Researcher: The target is a bacterial DUF4258 domain-containing protein.

Target sequence: MVHRFTEHALRVLEERNILREWVELTIAEPDYEETKPDGTRHYIRSIEAYGSRYLRVVVNERSEPPKIVTVFFDRRVSRRSR

Starting antibody Fv: VH: EVQLQQSGAELVRPGASVKLSCTTSGFDITDFEIHWVKQRPEQGLEWIGRLFANIGTAKYDPKFQGKATITVDTSSNTAYLHLSSLTSEDTAVYYCDGQYLFSPMDYWGPGTSVTVSS VL: DIVMTQSPSSLTVTTGEKVTMTCKSSQSLLLSGFKKNYLTWYQQKPGQSPKLLIYWASTRYSGVPDRFTGSGSGTDFTLSISGVQAEDLAVYYCQNTLGWGGTFGAGTKLELK

Backbone model:
Amino acid sequence: MVHRFTEHALRVLEERNILREWVELTIAEPDYEETKPDGTRHYIRSIEAYGSRYLRVVVNERSEPPKIVTVFFDRRVSRRSR
Amino acid sequence: EVQLQQSGAELVRPGASVKLSCTTSGFDITDFEIHWVKQRPEQGLEWIGRLFANIGTAKYDPKFQGKATITVDTSSNTAYLHLSSLTSEDTAVYYCDGQYLFSPMDYWGPGTSVTVSS
Amino acid sequence: DIVMTQSPSSLTVTTGEKVTMTCKSSQSLLLSGFKKNYLTWYQQKPGQSPKLLIYWASTRYSGVPDRFTGSGSGTDFTLSISGVQAEDLAVYYCQNTLGWGGTFGAGTKLELK
């Protein structure tokens, strides 16, 4: 599946040294998914290569192709959320 | 159809600088990563660096830090490779390679020959 | 950082033969938790720009004949050509495509007798 990046998302990737592979994996095989009231879809996954921290990838799926709005490591996400 | 056009051959003296261009047509350059690749005569391919054309930032192979500077003018759909302090080791063909972000789509320019001669 | 080692440096074959060439990376191109190998193969015919042949180690790019097969995982990768044809005369390069850029191998030159 093809995605675009907003300017903001690209700047975050560059500044925080977030690999595109981490973003791809998070979208393809998330640990958690959420749809937020603003209509964005959030994909969340633990990244083993970066201390098993949780990466959140925020996607506007109404655009064609879908657009990655931002990415960040979300420290509020805990393992074993139930 | 996406095409990449590259500037013409350059003959330059040692110690000089050169600025090579790579222009996209059919698409907005801001949709691409632009990679620059060097190939010395009868030698292999060397990756120089990558530009995120949308935000104008670049990263380089350590071998090319201080030698190469990659920039973009999005209004003209043109990326540039600036090479400084030229030596005979810089005599090569320089390719631009446009990759759509997150996609295996890959478009190579025809290359620009740079000859460094005294 | 990551060193890509291709072998052999050249091959001389007769049309119709099967050829195999290898590419080894100094580090795994399959990261922990990932299912894709970030290894790309290019073909460069004499006097031409490189052309994408195979990405993610084993996926043929659009328009690439099925006689080209990529395989391998982690650090060890193979490109095979079943039934080599005259138009396959080229130098074949592997590239580490992990991250936002990467290194090429030195290439394998395919020649016909």

Modeller: All structures and outcomes here are computed predictions rather than measurements, and real binding may differ.

Researcher: With each chain numbered sequentially, H: and L: marking the heavy and light chains, and target residues unprefixed, what do H:D31->E and L:L98->K do?

Modeller: Computed binding is about level, so the parent stays. Either acid at H:31 forms a salt bridge with target R4. The lysine rests against E21 as the leucine does, without pairing with its charge.

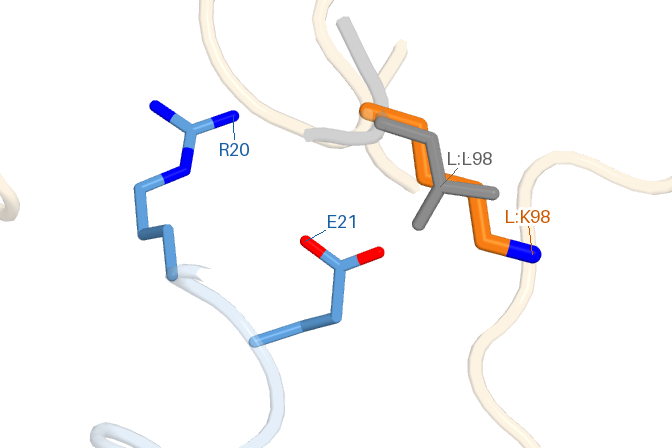
L:L98->K beside target R20 and E21, with the old side chain gray, the new one orange and target residues blue. Here and below, any dashes link polar atoms that lie close in one sampled model; the text follows the consensus of the predictions, so the two can differ.

Researcher: What about L:Y38->R with L:W100->D?

Modeller: This variant ranks about the same and is not kept. Arginine replaces a hydrogen bond to E24 with salt bridges to E21 and E24. Aspartate pairs with R20, but sits near the like-charged E14 and gives up tryptophan's packing against L13 and L19. Gains and losses may cancel.

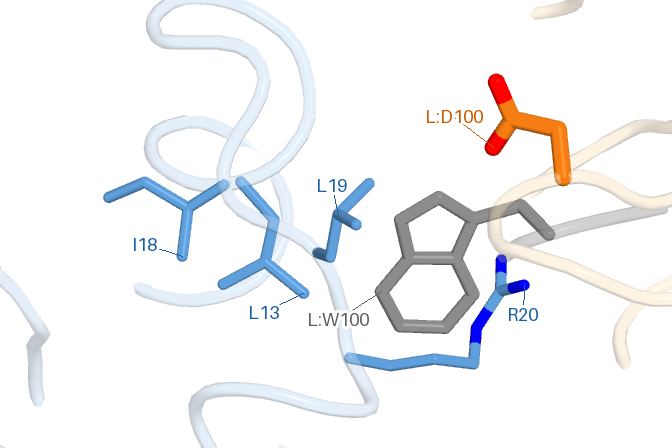
L:W100->D with target L13, I18, L19 and R20.

Researcher: And L:Y38->K alone?

Modeller: It underperforms in silico. Lysine gains a salt bridge to E21, but the tyrosine's hydrogen bond to E24 goes, as does that from L:W100 to the I18 backbone. One charge pair apparently does not make up for them.

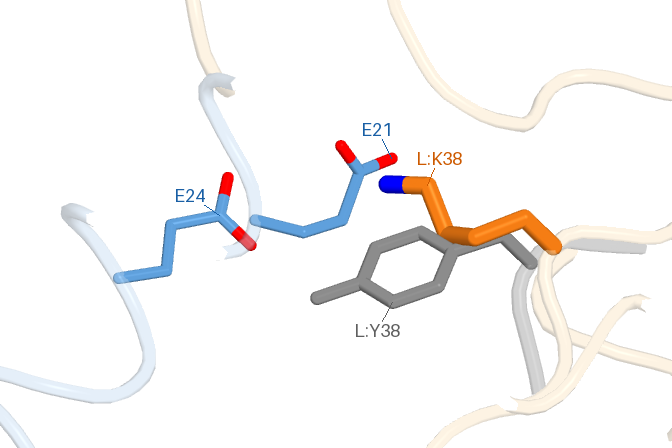
L:Y38->K near target E21 and E24.

Researcher: How do H:I55->F and L:L98->N fare?

Modeller: They rank far lower. In the parent, H:I55 lies against E7, L10 and R11 on a target helix, and L:L98 against E21. The variant cannot be placed reliably, so its contacts offer no explanation.

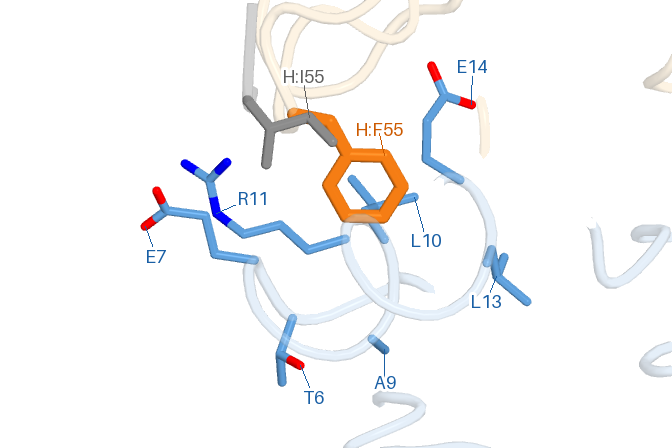
H:I55->F overlaid on the parent's pose, near target E7, L10, R11 and E14.

Researcher: What happens with H:N54->F and L:G33->Y?

Modeller: Computed binding drops sharply. The original asparagine touches L10, while the glycine only grazes L25 and R45. Two added rings might crowd the interface, but the variant's pose is too uncertain to tell.

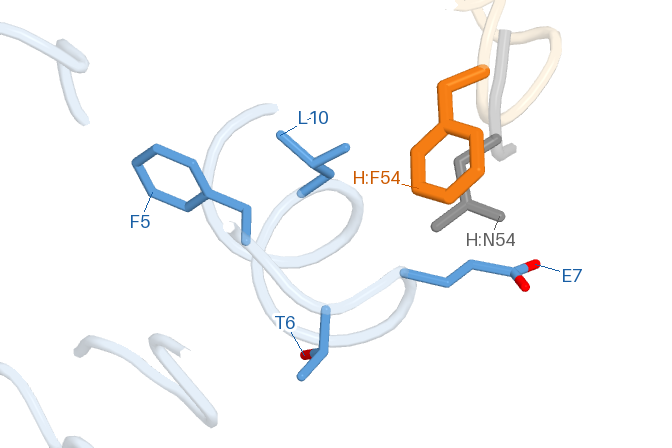
H:N54->F with target F5, T6, E7 and L10.

Researcher: And L:Y38->H together with L:T97->I?

Modeller: That pair is much less likely to bind, by the model. It removes the tyrosine contacting E21 and E24 and alters a threonine at the edge of R20. No dependable pose emerges, and neither mutation can be singled out.

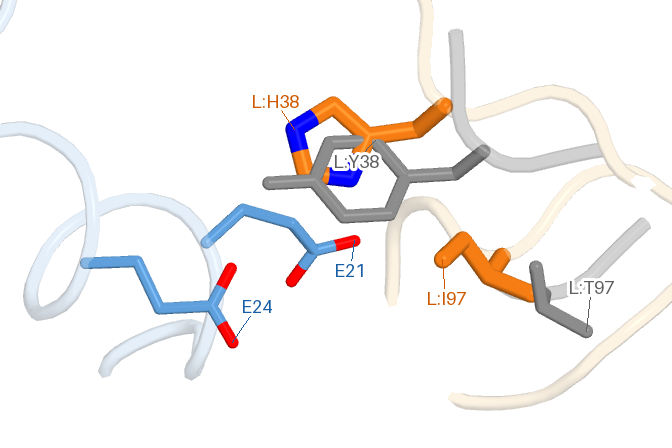
L:Y38->H and L:T97->I with target E21 and E24.

Researcher: What of L:F34->Y plus L:G99->I?

Modeller: They are predicted to destabilize the complex severely. The parent's L:F34 leans on L25, and the L:G99 backbone hydrogen-bonds to R20 and E21. Such a close approach may leave no room for isoleucine, though there is no trustworthy pose to check.

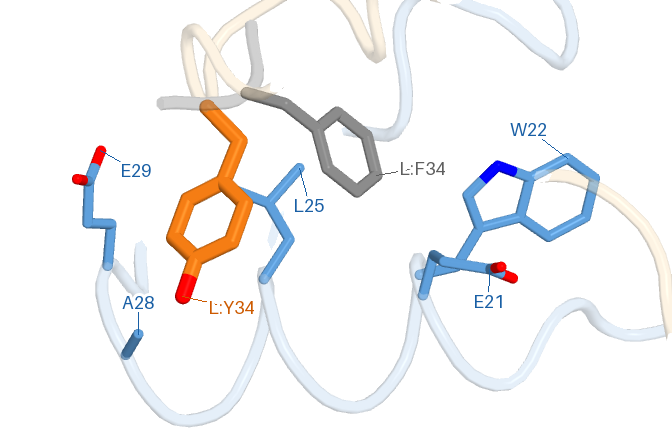
L:F34->Y near target E21, W22 and L25.

Researcher: What does H:E33->L do?

Modeller: Computed binding goes up, and this becomes the parent. The glutamate's salt bridge to R20 is gone and leucine hardly reaches that residue, but the H:L101 backbone gains a hydrogen bond to it. Burying a charge costs hydration, so perhaps the salt bridge is worth less than it looks.

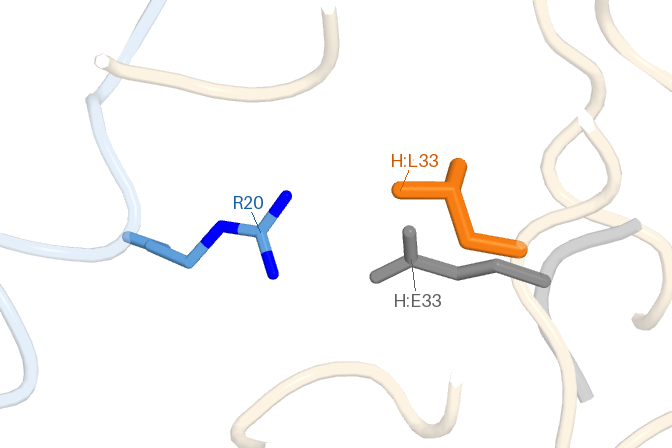
H:E33->L beside target R20.

Researcher: On that parent, how does L:G99->Y do?

Modeller: It ranks far lower. Glycine's backbone bonding to the target gives way to a complex with no settled arrangement. This time the mutation is alone, which suggests that this spot in CDR-L3 needs glycine's small size or flexibility.

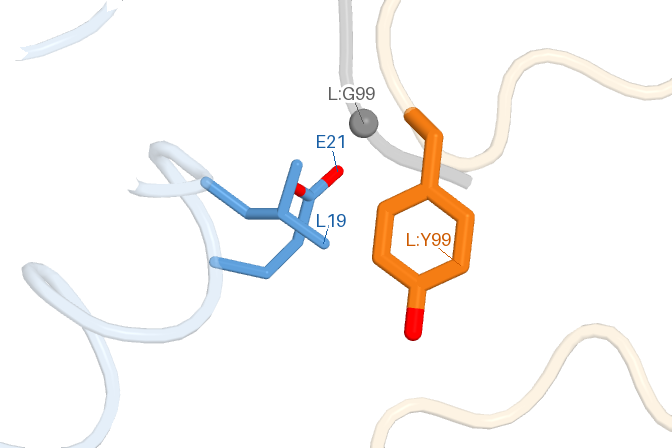
L:G99->Y with target L19 and E21.

Researcher: And H:N54->L with L:F34->L?

Modeller: The variant outperforms the parent in silico, and both mutations carry forward. H:L54 reaches E7 as well as L10, while L:34 shifts from E21, W22 and L25 to E24 and L25. H:F52 and H:L101 also close onto L10, and L:L31 onto E21. Better burial of the hydrophobic L10 is a plausible reason, but the two mutations' effects cannot be separated.

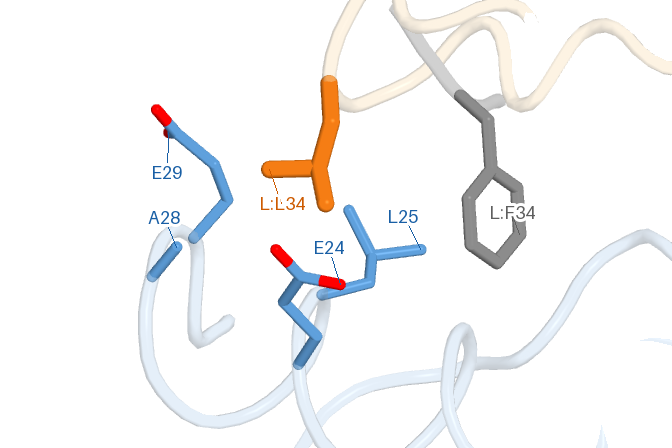
L:F34->L with the earlier binder overlaid on the new pose, near target E24, L25, A28 and E29.

Researcher: What about H:R50->K and H:L54->F?

Modeller: Computed binding falls steeply. Phenylalanine keeps the contacts with E7 and L10, but lysine loses arginine's salt bridge to E14 and finds no stable partner. H:T57 also loses its hydrogen bond to E14, although H:K59 gains a salt bridge there. The arginine's loss is a likely cause, though the larger ring may contribute.

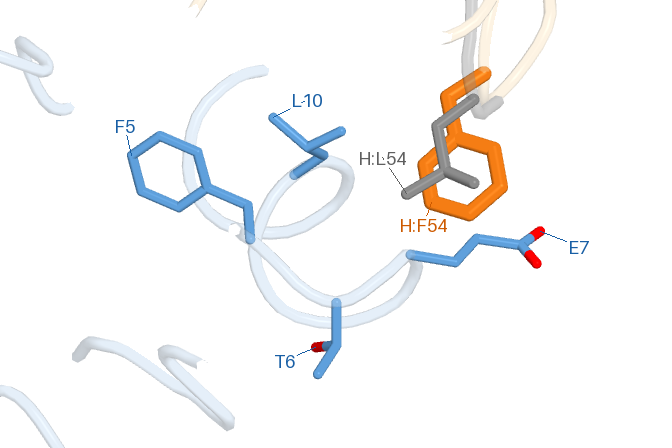
H:L54->F beside target F5, T6, E7 and L10.

Researcher: How does L:Y38->H behave by itself?

Modeller: It is predicted to destabilize the complex. Histidine still touches E21 but makes no hydrogen bond to E24, probably because it is shorter than tyrosine. As with lysine, the missing link to E24 seems to matter.

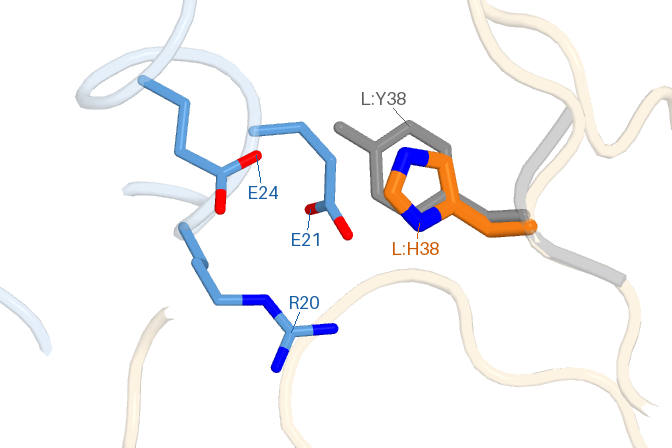
L:Y38->H with target R20, E21 and E24.

Researcher: And L:K36->I?

Modeller: By the model, it is less likely to bind. Lysine forms a salt bridge with E24, whereas isoleucine makes no lasting contact. That again suggests this acid prefers a polar partner.

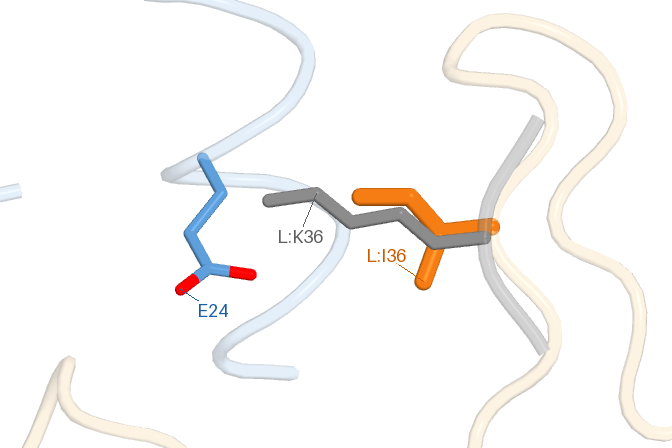
L:K36->I near target E24.

Researcher: What comes of H:I55->Y?

Modeller: It underperforms badly in silico. Isoleucine fits against E7, L10 and R11, while the tyrosine variant has no reliable placement. Together with the earlier phenylalanine variant, this hints that an aromatic ring is too bulky here.

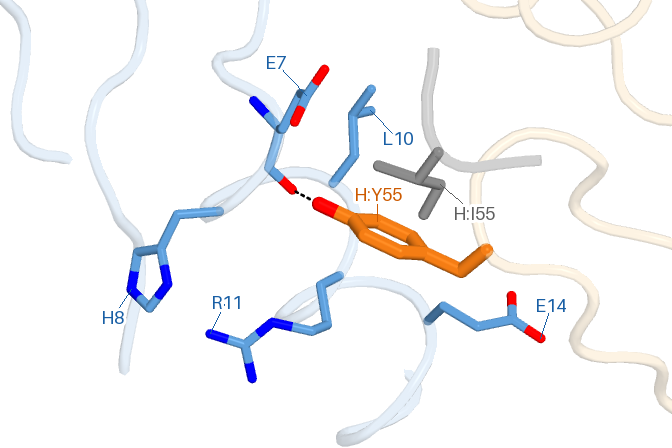
H:I55->Y with target E7, H8, L10, R11 and E14.

Researcher: How about H:T57->I and H:F102->L?

Modeller: The pair ranks higher and becomes the parent. Isoleucine trades threonine's hydrogen bond to E14 for packing, and H:K59 gains a salt bridge to that acid. H:L102 keeps target H3, F5, R20, V23 and E24 while releasing M1 and I68. The gain could come from the arrangement around E14, an easier fit for leucine, or both.

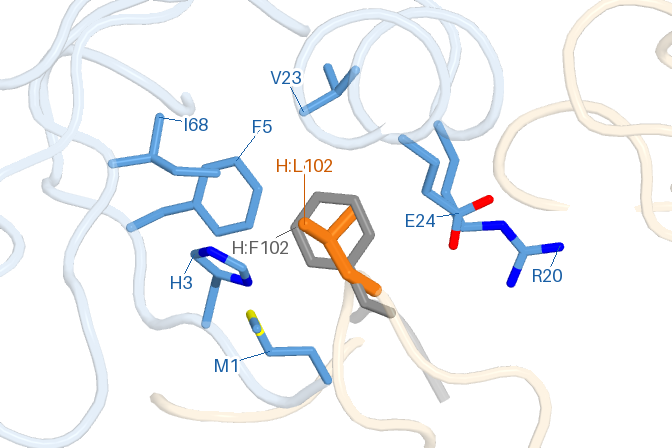
H:F102->L among target M1, H3, F5, R20, V23, E24 and I68.

Researcher: What do H:R50->K and H:I57->F give?

Modeller: A large fall in computed binding. Phenylalanine still lies against E14, but the H:50 salt bridge disappears and lysine sits near the positive R20, where repulsion is plausible. H:K59 also loses its packing on E14 and its hydrogen bond to N17.

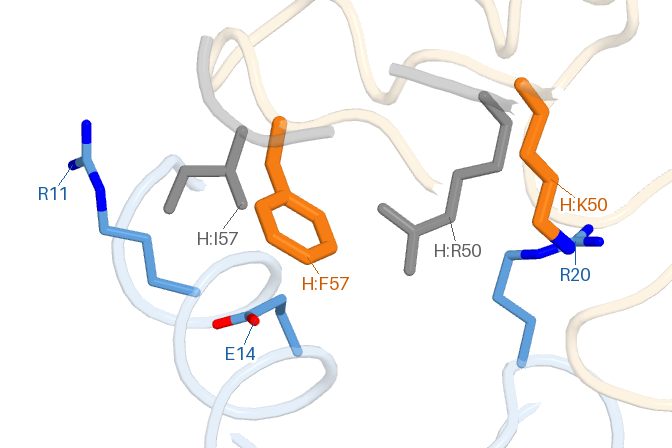
H:I57->F and H:R50->K with target R11, E14 and R20.

Researcher: And H:R50->K with L:L34->I?

Modeller: This ranks far lower too. L:I34 keeps L25 and exchanges E24 for E21. Lysine fails to hold E14, and the contacts of H:I57 with E14 and H:K59 with N17 lapse. H:R50->K never appears alone, but every variant carrying it suffers heavily, suggesting that arginine's reach and forked tip matter beyond its charge.

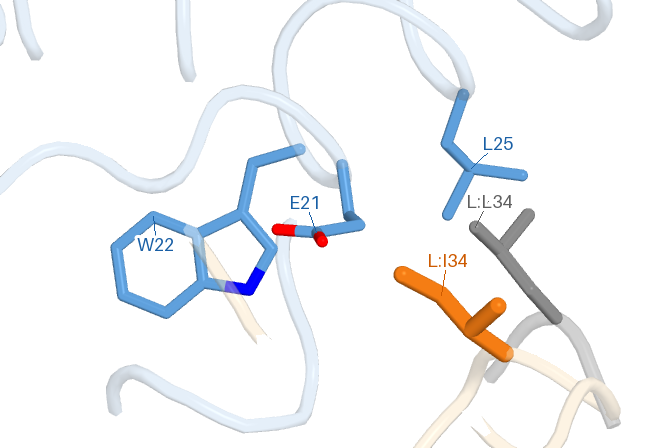
L:L34->I with the earlier binder overlaid on the new pose, near target E21, W22 and L25.

Researcher: What does L:L98->T change?

Modeller: Computed binding holds about steady, and the parent stays. Threonine only brushes E21, where leucine packs, and H:L102 and L:T97 lose contacts with R20. As with lysine earlier, the leucine appears replaceable.

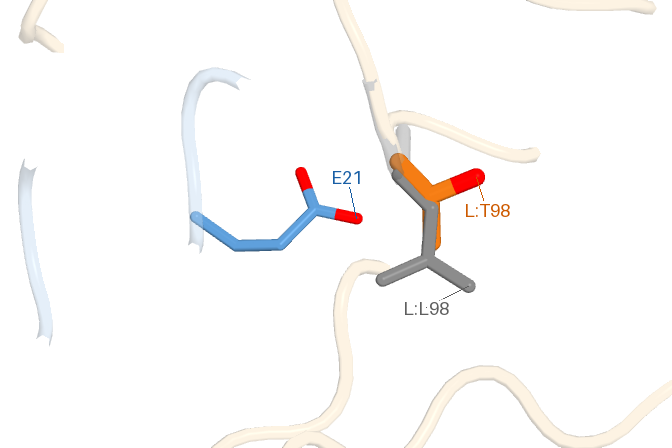
L:L98->T beside target E21.

Researcher: Which design is best overall?

Modeller: The one carrying H:E33->L, H:N54->L, H:T57->I, H:F102->L and L:F34->L. It ranks far higher than the start, and its interface is predicted with confidence.

Final sequence: VH: EVQLQQSGAELVRPGASVKLSCTTSGFDITDFLIHWVKQRPEQGLEWIGRLFALIGIAKYDPKFQGKATITVDTSSNTAYLHLSSLTSEDTAVYYCDGQYLLSPMDYWGPGTSVTVSS VL: DIVMTQSPSSLTVTTGEKVTMTCKSSQSLLLSGLKKNYLTWYQQKPGQSPKLLIYWASTRYSGVPDRFTGSGSGTDFTLSISGVQAEDLAVYYCQNTLGWGGTFGAGTKLELK

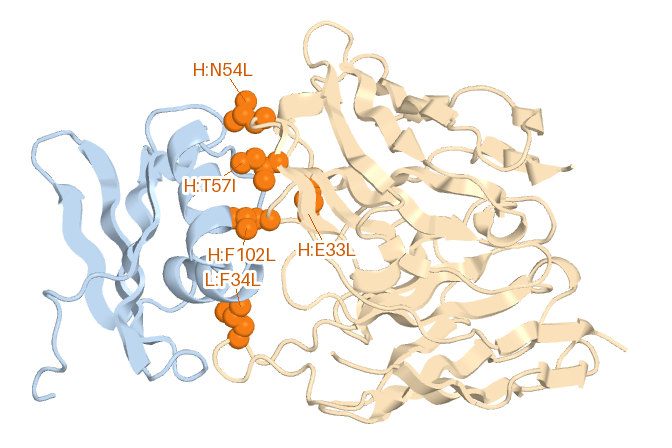
The final complex, with the target pale blue, the binder pale orange and side chains that differ from the start as orange spheres.

Researcher: So what does this target want from a binder?

Modeller: Along the helix from E7 to E14, the predictions favor aliphatic side chains at H:54, H:55 and H:57, with H:F52 and H:L101 helping to cover L10. They favor arginine at H:50 to hold E14, supported by H:K59. Leucine suits H:102, against F5 and V23, and L:34, against L25, although those two and the changes at H:54 and H:57 are supported only by paired mutations. At H:33, leucine is preferred to an acid despite the nearby R20.

Around E21 and E24, the model favors glycine at L:99 for backbone bonding and tyrosine at L:38 to reach E24, while L:W100 covers L13 and L19. Lysine is preferred to isoleucine at L:36, although its salt bridge is absent from the final pose. The predictions argue against aromatic rings at H:55, bulk at L:99, lysine at H:50, and replacements at L:38 that let go of E24.